Case study of a nanobody against a pectinesterase inhibitor domain

The target was a pectinesterase inhibitor domain-containing protein from the asterids, a group of flowering plants.

Target sequence: MARPSLRLLSLTLFILYSADITKSTVPTNFIEASCSATRHPELCVKSLSIHANAIQKNPYILTQTALTVSLALAESTKANMLKLTSIKGLKAPEYGALKDCLDQIDDSVDRLSQSIREIEKLSEAQGEDFMWHKSNVQTWSSSALTDIKTCEEGFSGQTLDGKIKASVQGQVTNVEQLISNALALIKQCEAKH

Starting nanobody: QVQLVESGGGLVQAGGSLRLSCAVSGRTRRIDAMGWFRQAPGKEREFVATISASGGYALYADSVKGRFTISRDTAKNMVFLQMNSLKIEDTALYYCAVPKPRGPFDPRGPSDYGYWGQGTQVTVSS

A model of the two together, with the target as the first chain:
Amino acid sequence: MARPSLRLLSLTLFILYSADITKSTVPTNFIEASCSATRHPELCVKSLSIHANAIQKNPYILTQTALTVSLALAESTKANMLKLTSIKGLKAPEYGALKDCLDQIDDSVDRLSQSIREIEKLSEAQGEDFMWHKSNVQTWSSSALTDIKTCEEGFSGQTLDGKIKASVQGQVTNVEQLISNALALIKQCEAKH
Amino acid sequence: QVQLVESGGGLVQAGGSLRLSCAVSGRTRRIDAMGWFRQAPGKEREFVATISASGGYALYADSVKGRFTISRDTAKNMVFLQMNSLKIEDTALYYCAVPKPRGPFDPRGPSDYGYWGQGTQVTVSS
Repeated sequence: MARPSLRLLSLTLFILYSADITKSTVPTNFIEASCSATRHPELCVKSLSIHANAIQKNPYILTQTALTVSLALAESTKANMLKLTSIKGLKAPEYGALKDCLDQIDDSVDRLSQSIREIEKLSEAQGEDFMWHKSNVQTWSSSALTDIKTCEEGFSGQTLDGKIKASVQGQVTNVEQLISNALALIKQCEAKH
Repeated sequence: QVQLVESGGGLVQAGGSLRLSCAVSGRTRRIDAMGWFRQAPGKEREFVATISASGGYALYADSVKGRFTISRDTAKNMVFLQMNSLKIEDTALYYCAVPKPRGPFDPRGPSDYGYWGQGTQVTVSS
């Protein structure tokens, strides 16, 4: 059974509850076409299609939404790891891996937040300013991805196998995949004339 | 903490060239840009140029475009300002600066830069 994050599971239940009578009539063709170039296109479509009304055909809102979904899961993952640092019977290597990963996720959350704010400036920019803001969004989002990959690597290896690793590994991988998809969508943004 | 030390200022005749250097030390991991600002006597500190963390993108004040070039050496944690075709109006105290590590960042706005050097004087004579 897939282990959806608490945040993603809560969002899925909320959307099903809120939209059980009506389905979105906004086509998802723009989202599907944009997601086709990502490394995880099925996840990309699934994570963004529930926001189709807000996105419409706007590539800046699409990209900002992708980063926002990534941020939400990163925050949920951080909260889960914080709770785990206090459980009884936590082994010293598990505590060390959690603490190291919490440092990485904290930086990742900050970098994602930076990127989300910069998208607004990017959507209004032209010429050299556009290239400046796009470079910022790409650099900061790439840094956020590297942070998550470092966290994931910190749980690699069989010496950490156990309930702690099992409870966080899926969330960390999902955050990585969401940020990777967002980066691909950022690369698609082009200046208006 | 980040420390910045400017050098390379001096007296130069109008039309001449000068190259400013800024050595950056301390906690350099989270440097999102490096900028040059200047302040003439009795005036507010004004933007001159900034370069992205990667070194691939630069922004310039209109008054210096085509005459000044910002560059960086990432391996040495240095940033440079090559100033050509200097004018009397370029006379100022030149500051190297880096942005605050978190929060909003306007690359042209001095209020968003949190770490500053002491400045190096550039004086352009006729």

The site lay on helices, where the target's aromatic W132 and W140 sat among polar residues (Q114, S135, N136, T139) and charged ones (D107, R111, E118, K121, E128, D129). Numbering is sequential along each chain and follows no antibody scheme. All structures, and every judgement that binding rose, fell or held steady, were computed rather than measured. Each round mutated the template, meaning the best nanobody so far.

1. The first round combined D32N, S54N, P99G and P107Y, and the modelled interaction became far weaker. No reliable binding position emerged. In the template, D32 of CDR1 had formed a salt bridge with the target's R111, and P107 of CDR3 had rested on the target's W132. Losing the charge or crowding the tryptophan may have hurt, but the effects could not be separated.

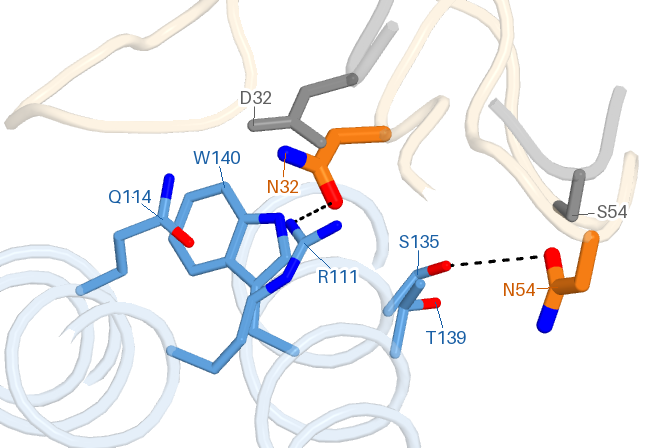
D32N and S54N near the target's R111, Q114 and W140, with old side chains in gray, new ones in orange and target residues in blue. Each close-up shows one of several predicted models, with close polar atoms joined by dashes; the discussion ignores those that don't recur across predictions.

2. A53P, in CDR2, underperformed in silico. Where alanine had made no consistent contact, proline met the target's N136, T139 and W140, but the binder's D32 lost hold of Q114 and W140. The rigid ring may have gained its contacts at the expense of existing ones.

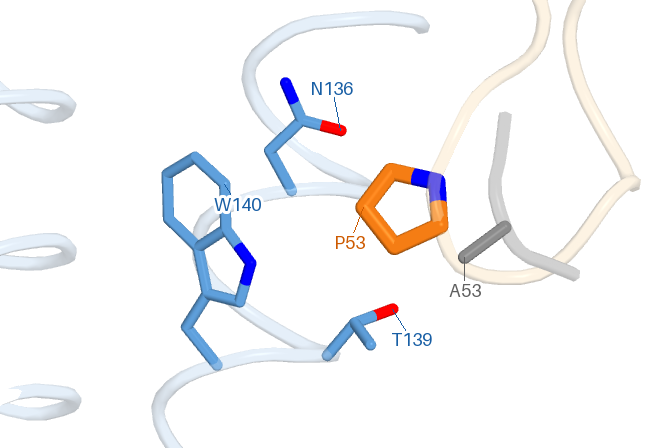
A53P with the target's N136, T139 and W140.

3. With D32N, S52I and F105A, the modelled interaction weakened sharply, and the nanobody could not be placed with confidence. The charge at position 32 was again removed, while S52, which had lain against the target's W132, became bulkier. The binder's F105 had only grazed the target. No single cause was isolated.

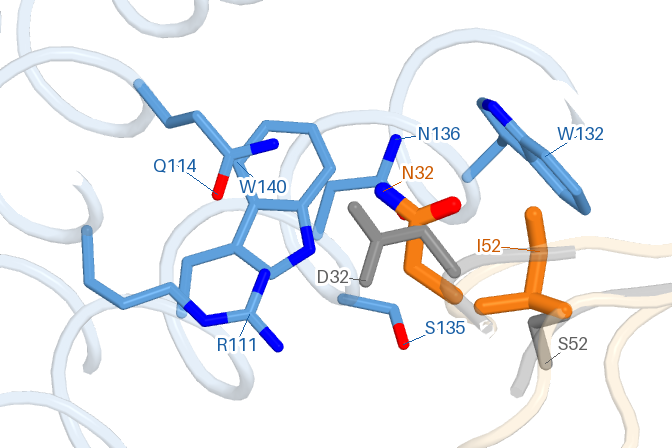
D32N and S52I, laid onto the template's pose, with the target's R111, W132 and W140.

4. The set D32S, S52R, R102E and G103K underperformed badly in silico, leaving no dependable complex. R102E turned a salt-bridge partner of the target's D110 into a like charge, D32S removed the partner of the target's R111, and S52R put a long cation beside W132. Any of these could have contributed.

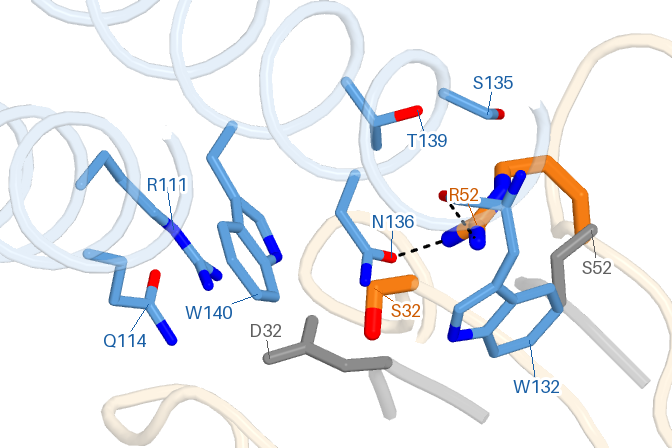
S52R and D32S with the target's R111, W132 and W140.

5. S52R, S54G, Y57R and R108H together gave a much weaker modelled interaction, with no trustworthy pose. The binder's Y57 had covered the target's M131 and S135, and its R108 had paired with D129. Added charge may have suited the largely nonpolar patch poorly, and histidine, being shorter and mostly neutral, is an unlikely substitute in a salt bridge.

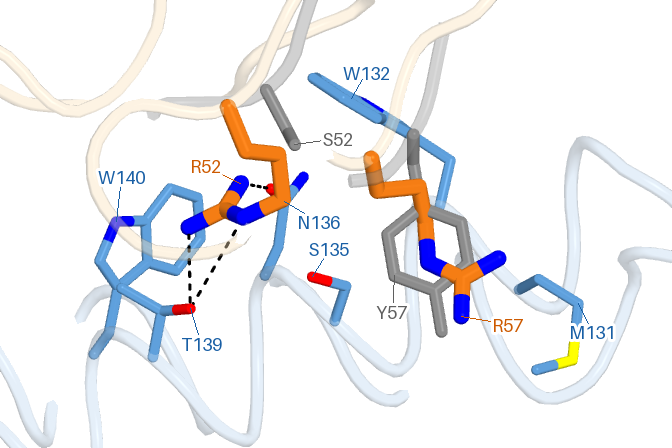
S52R and Y57R with the target's M131, W132 and S135.

6. R29K, in CDR1, left the modelled interaction about the same, and the template was kept. Lysine did not maintain arginine's salt bridge to the target's D107. Elsewhere, the binder's R30 lost the target's D110 while F105 gained W140. The bridge from position 29 therefore seemed dispensable, or its loss was offset.

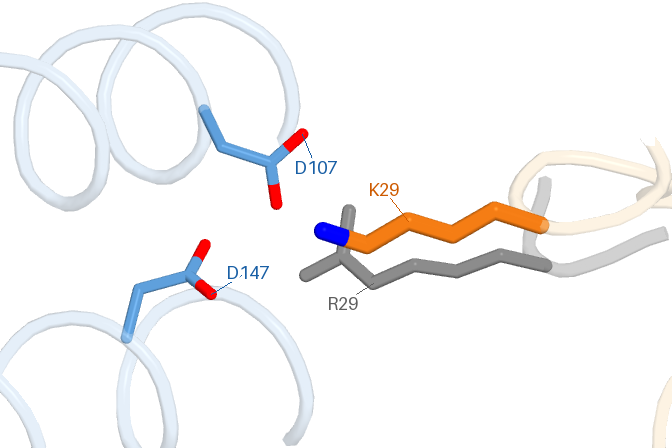
R29K with the target's D107 and D147.

7. A CDR3 variant carrying R102I, G103S and R108N fell far short of the template in silico and had no credible placement. It gave up the arginines that had paired with the target's D110 and D129, and replaced a flexible glycine. Either charge or loop shape could have been responsible.

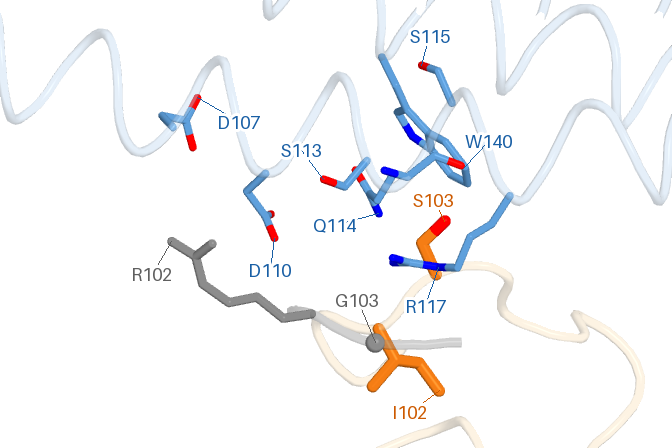
G103S and R102I, laid onto the template's pose, with the target's D110, Q114 and R117.

8. Under L59V, R102G and G103L, the modelled interaction was again far weaker, and the pose was uncertain. Valine shortened a CDR2 side chain that had reached the target's E128 and W132. In CDR3, the partner of the target's D110 disappeared and leucine filled a glycine position near R117. Their individual costs remained unknown.

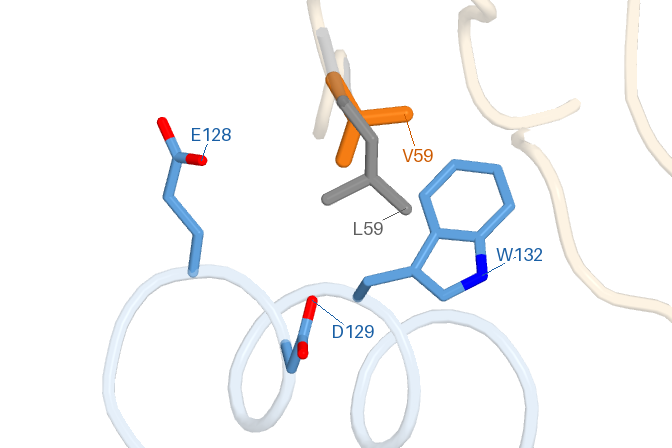
L59V with the target's E128, D129 and W132.

9. I31L, in CDR1, outperformed the starting design in silico and became the template. Isoleucine had made no lasting contact, whereas leucine leaned on the target's T139 and hydrogen-bonded to W140 through the backbone. The binder's A53 also engaged N136 and T139, although D32 lost Q114 and W140, and R30 lost D110. Moving the side-chain branch away from the backbone plausibly let the loop seat better.

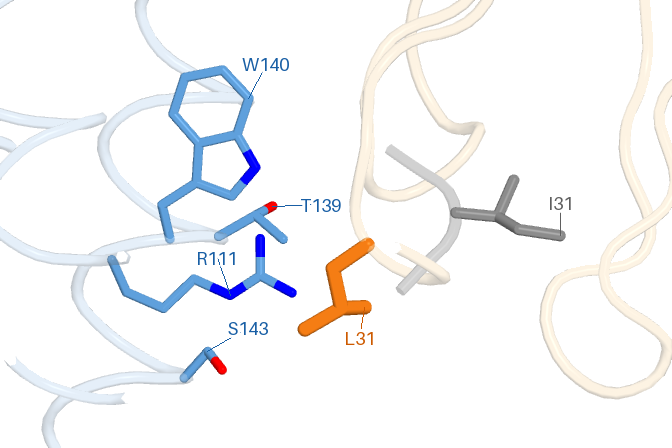
I31L with the target's T139, W140 and S143.

10. S54K, P104T and F105S strengthened the modelled interaction and were all carried forward. The binder's F105 had lain against the target's W132. Serine instead hydrogen-bonded to E118 and K121, with backbone bonds to W132 and N136, so a small polar residue appeared to suit this charged edge. K54 exchanged serine's bond to the target's S135 for one to S143 and contact with T139, while T104 only brushed K121. The credit belonged to the group.

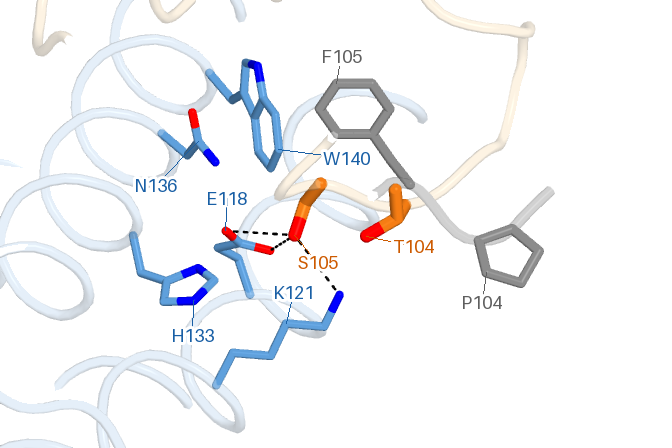
F105S and P104T, with the old binder laid onto the new pose, near the target's E118, K121 and N136.

11. The combination S52T, D106G and P107A underperformed the new template in silico. T52 still met the target's W132 but lacked serine's hydrogen bond to S135. G106 removed a like charge near the target's D129, yet also gave up contact with W132. A107 rested on that tryptophan, while the binder's S105 lost its backbone bond there. The lost contacts may have outweighed any relief from repulsion.

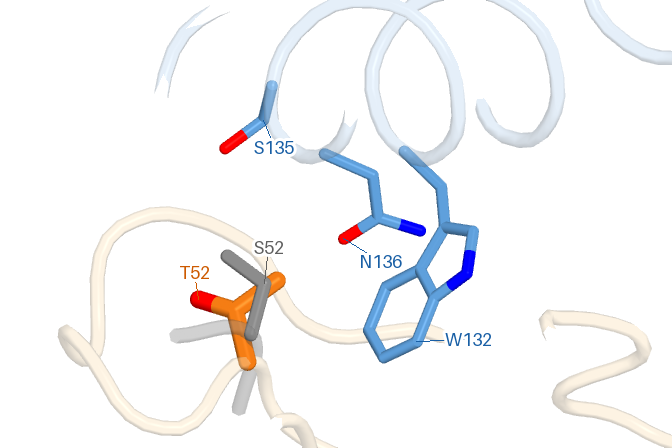
S52T with the target's W132, S135 and N136.

12. P107A alone made the modelled interaction far weaker. Alanine made fuller contact with the target's W132 than proline had, but the pose shifted. The binder's R30 lost its salt bridges to D107 and D110, and D32 lost its bond to Q114. Proline probably served to hold CDR3 in shape, although the contacts did not explain why the previous round had suffered less.

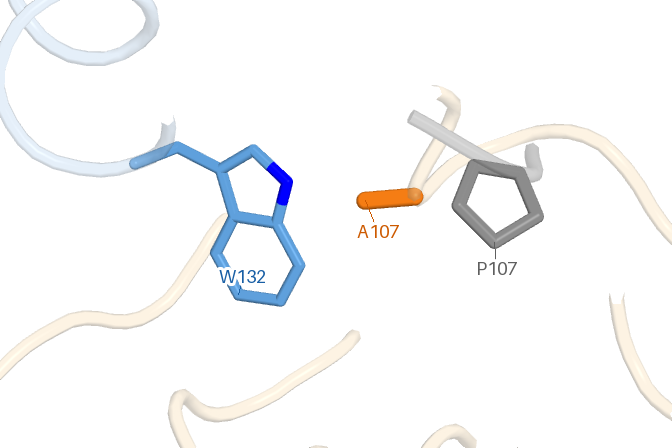
P107A with the target's W132.

13. R30Y, D32R, S52V and Y57H underperformed by a wide margin in silico, with no convincing arrangement of the complex. R30Y removed the cation that had bridged the target's D107 and D110, and D32R set a positive charge where aspartate had paired with the target's R111. Both CDR2 mutations altered residues lying against W132. Charge mismatch was a plausible but unproven cause.

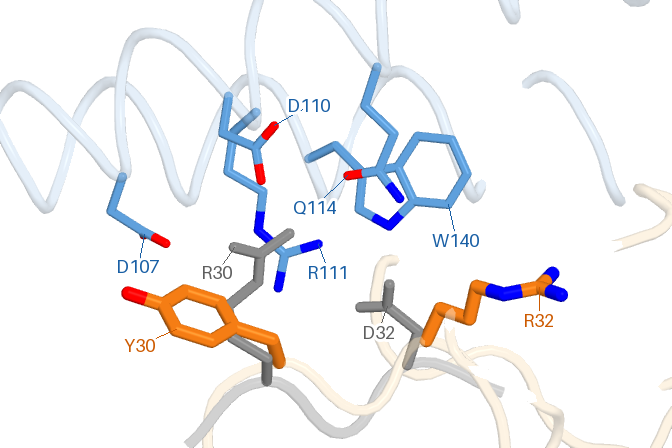
D32R and R30Y, laid onto the template's pose, with the target's D107, D110 and R111.

14. With G56D, Y57I, K100R and R102G, the modelled interaction grew stronger, and this variant became the template. D56 hydrogen-bonded to the target's S135, which glycine had only skimmed, and I57 kept tyrosine's nonpolar contact with M131 and W132. G102 made a backbone bond to the target's Q114, where arginine had by then no stable partner. Position 100 stayed out of contact. The pose shifted, bringing the binder's T104 backbone to W132 and N136, while D32 lost R111 and Q114, and R30 lost D110. R102G had also appeared in round 8, so its effect probably depended on its surroundings.

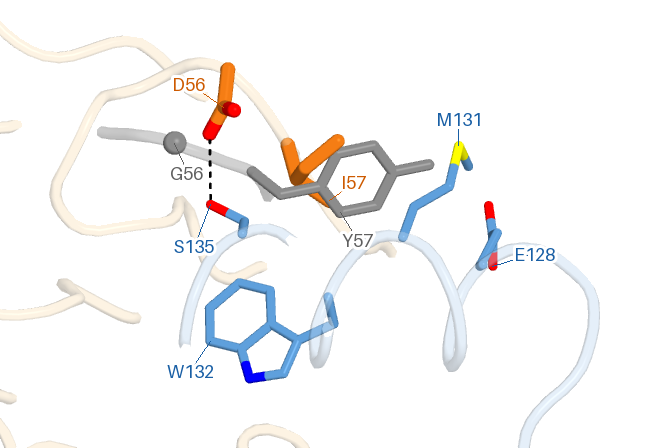
Y57I and G56D with the target's M131, W132 and S135.

15. L31I, T104A and S105G performed on a par with the template in silico and were not adopted. Neither residue at position 31 held the target in this pose. A104 preserved the backbone bonds to the target's W132 and N136, which need no hydroxyl. G105 lost E118 but bonded to K121 through the backbone, and the binder's D32 regained R111 and engaged W140, perhaps compensating.

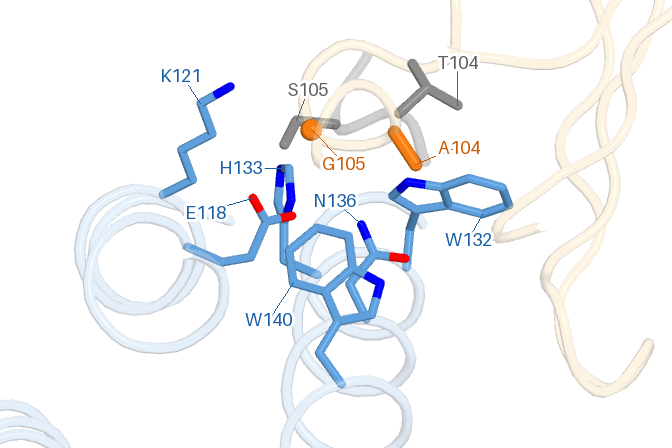
S105G and T104A with the target's E118, K121, W132 and N136.

The best design was that of round 14, which far outperformed the start in silico and had a confidently predicted interface. It carried I31L, S54K, G56D, Y57I, K100R, R102G, P104T and F105S.

Final nanobody: QVQLVESGGGLVQAGGSLRLSCAVSGRTRRLDAMGWFRQAPGKEREFVATISAKGDIALYADSVKGRFTISRDTAKNMVFLQMNSLKIEDTALYYCAVPRPGGTSDPRGPSDYGYWGQGTQVTVSS

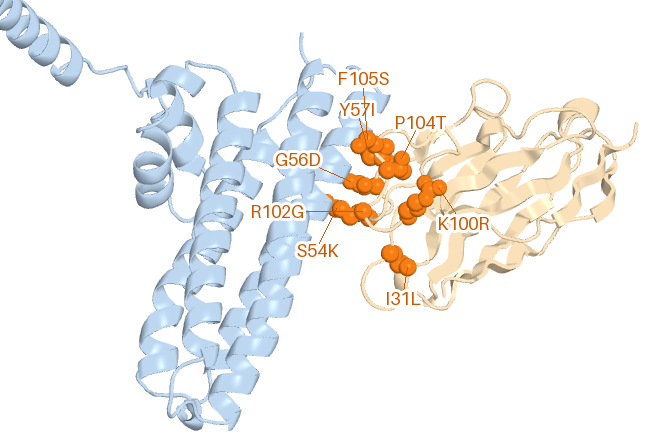
The final complex, with the target in pale blue, the binder in pale orange and side chains that differ from the start as orange spheres.

The predictions favored a binder that enclosed the target's W132 with small or nonpolar side chains: A33, T50, S52, I57, L59 and P107. Around this core they favored hydrogen bonds, from the binder's D56 to S135, from S105 to E118 and K121, and through the backbone at positions 102 and 104 to Q114, W132 and N136. Small residues suited positions 102, 104 and 105, and the hydroxyls at the latter two appeared optional. Positive side chains met the target's acids, with R30 facing D107, framework K65 facing E128, and R108 facing E128 and D129.

The clearest mutations to avoid were P107A and A53P, each unfavorable alone even though it added local contact. Enlarging S52, replacing D32 or R108, and adding a side chain at G103 also warranted caution, although these were tested only in combinations. Overall, the predictions favored preserving loop shape and the fit around the target's W132 over keeping every salt bridge.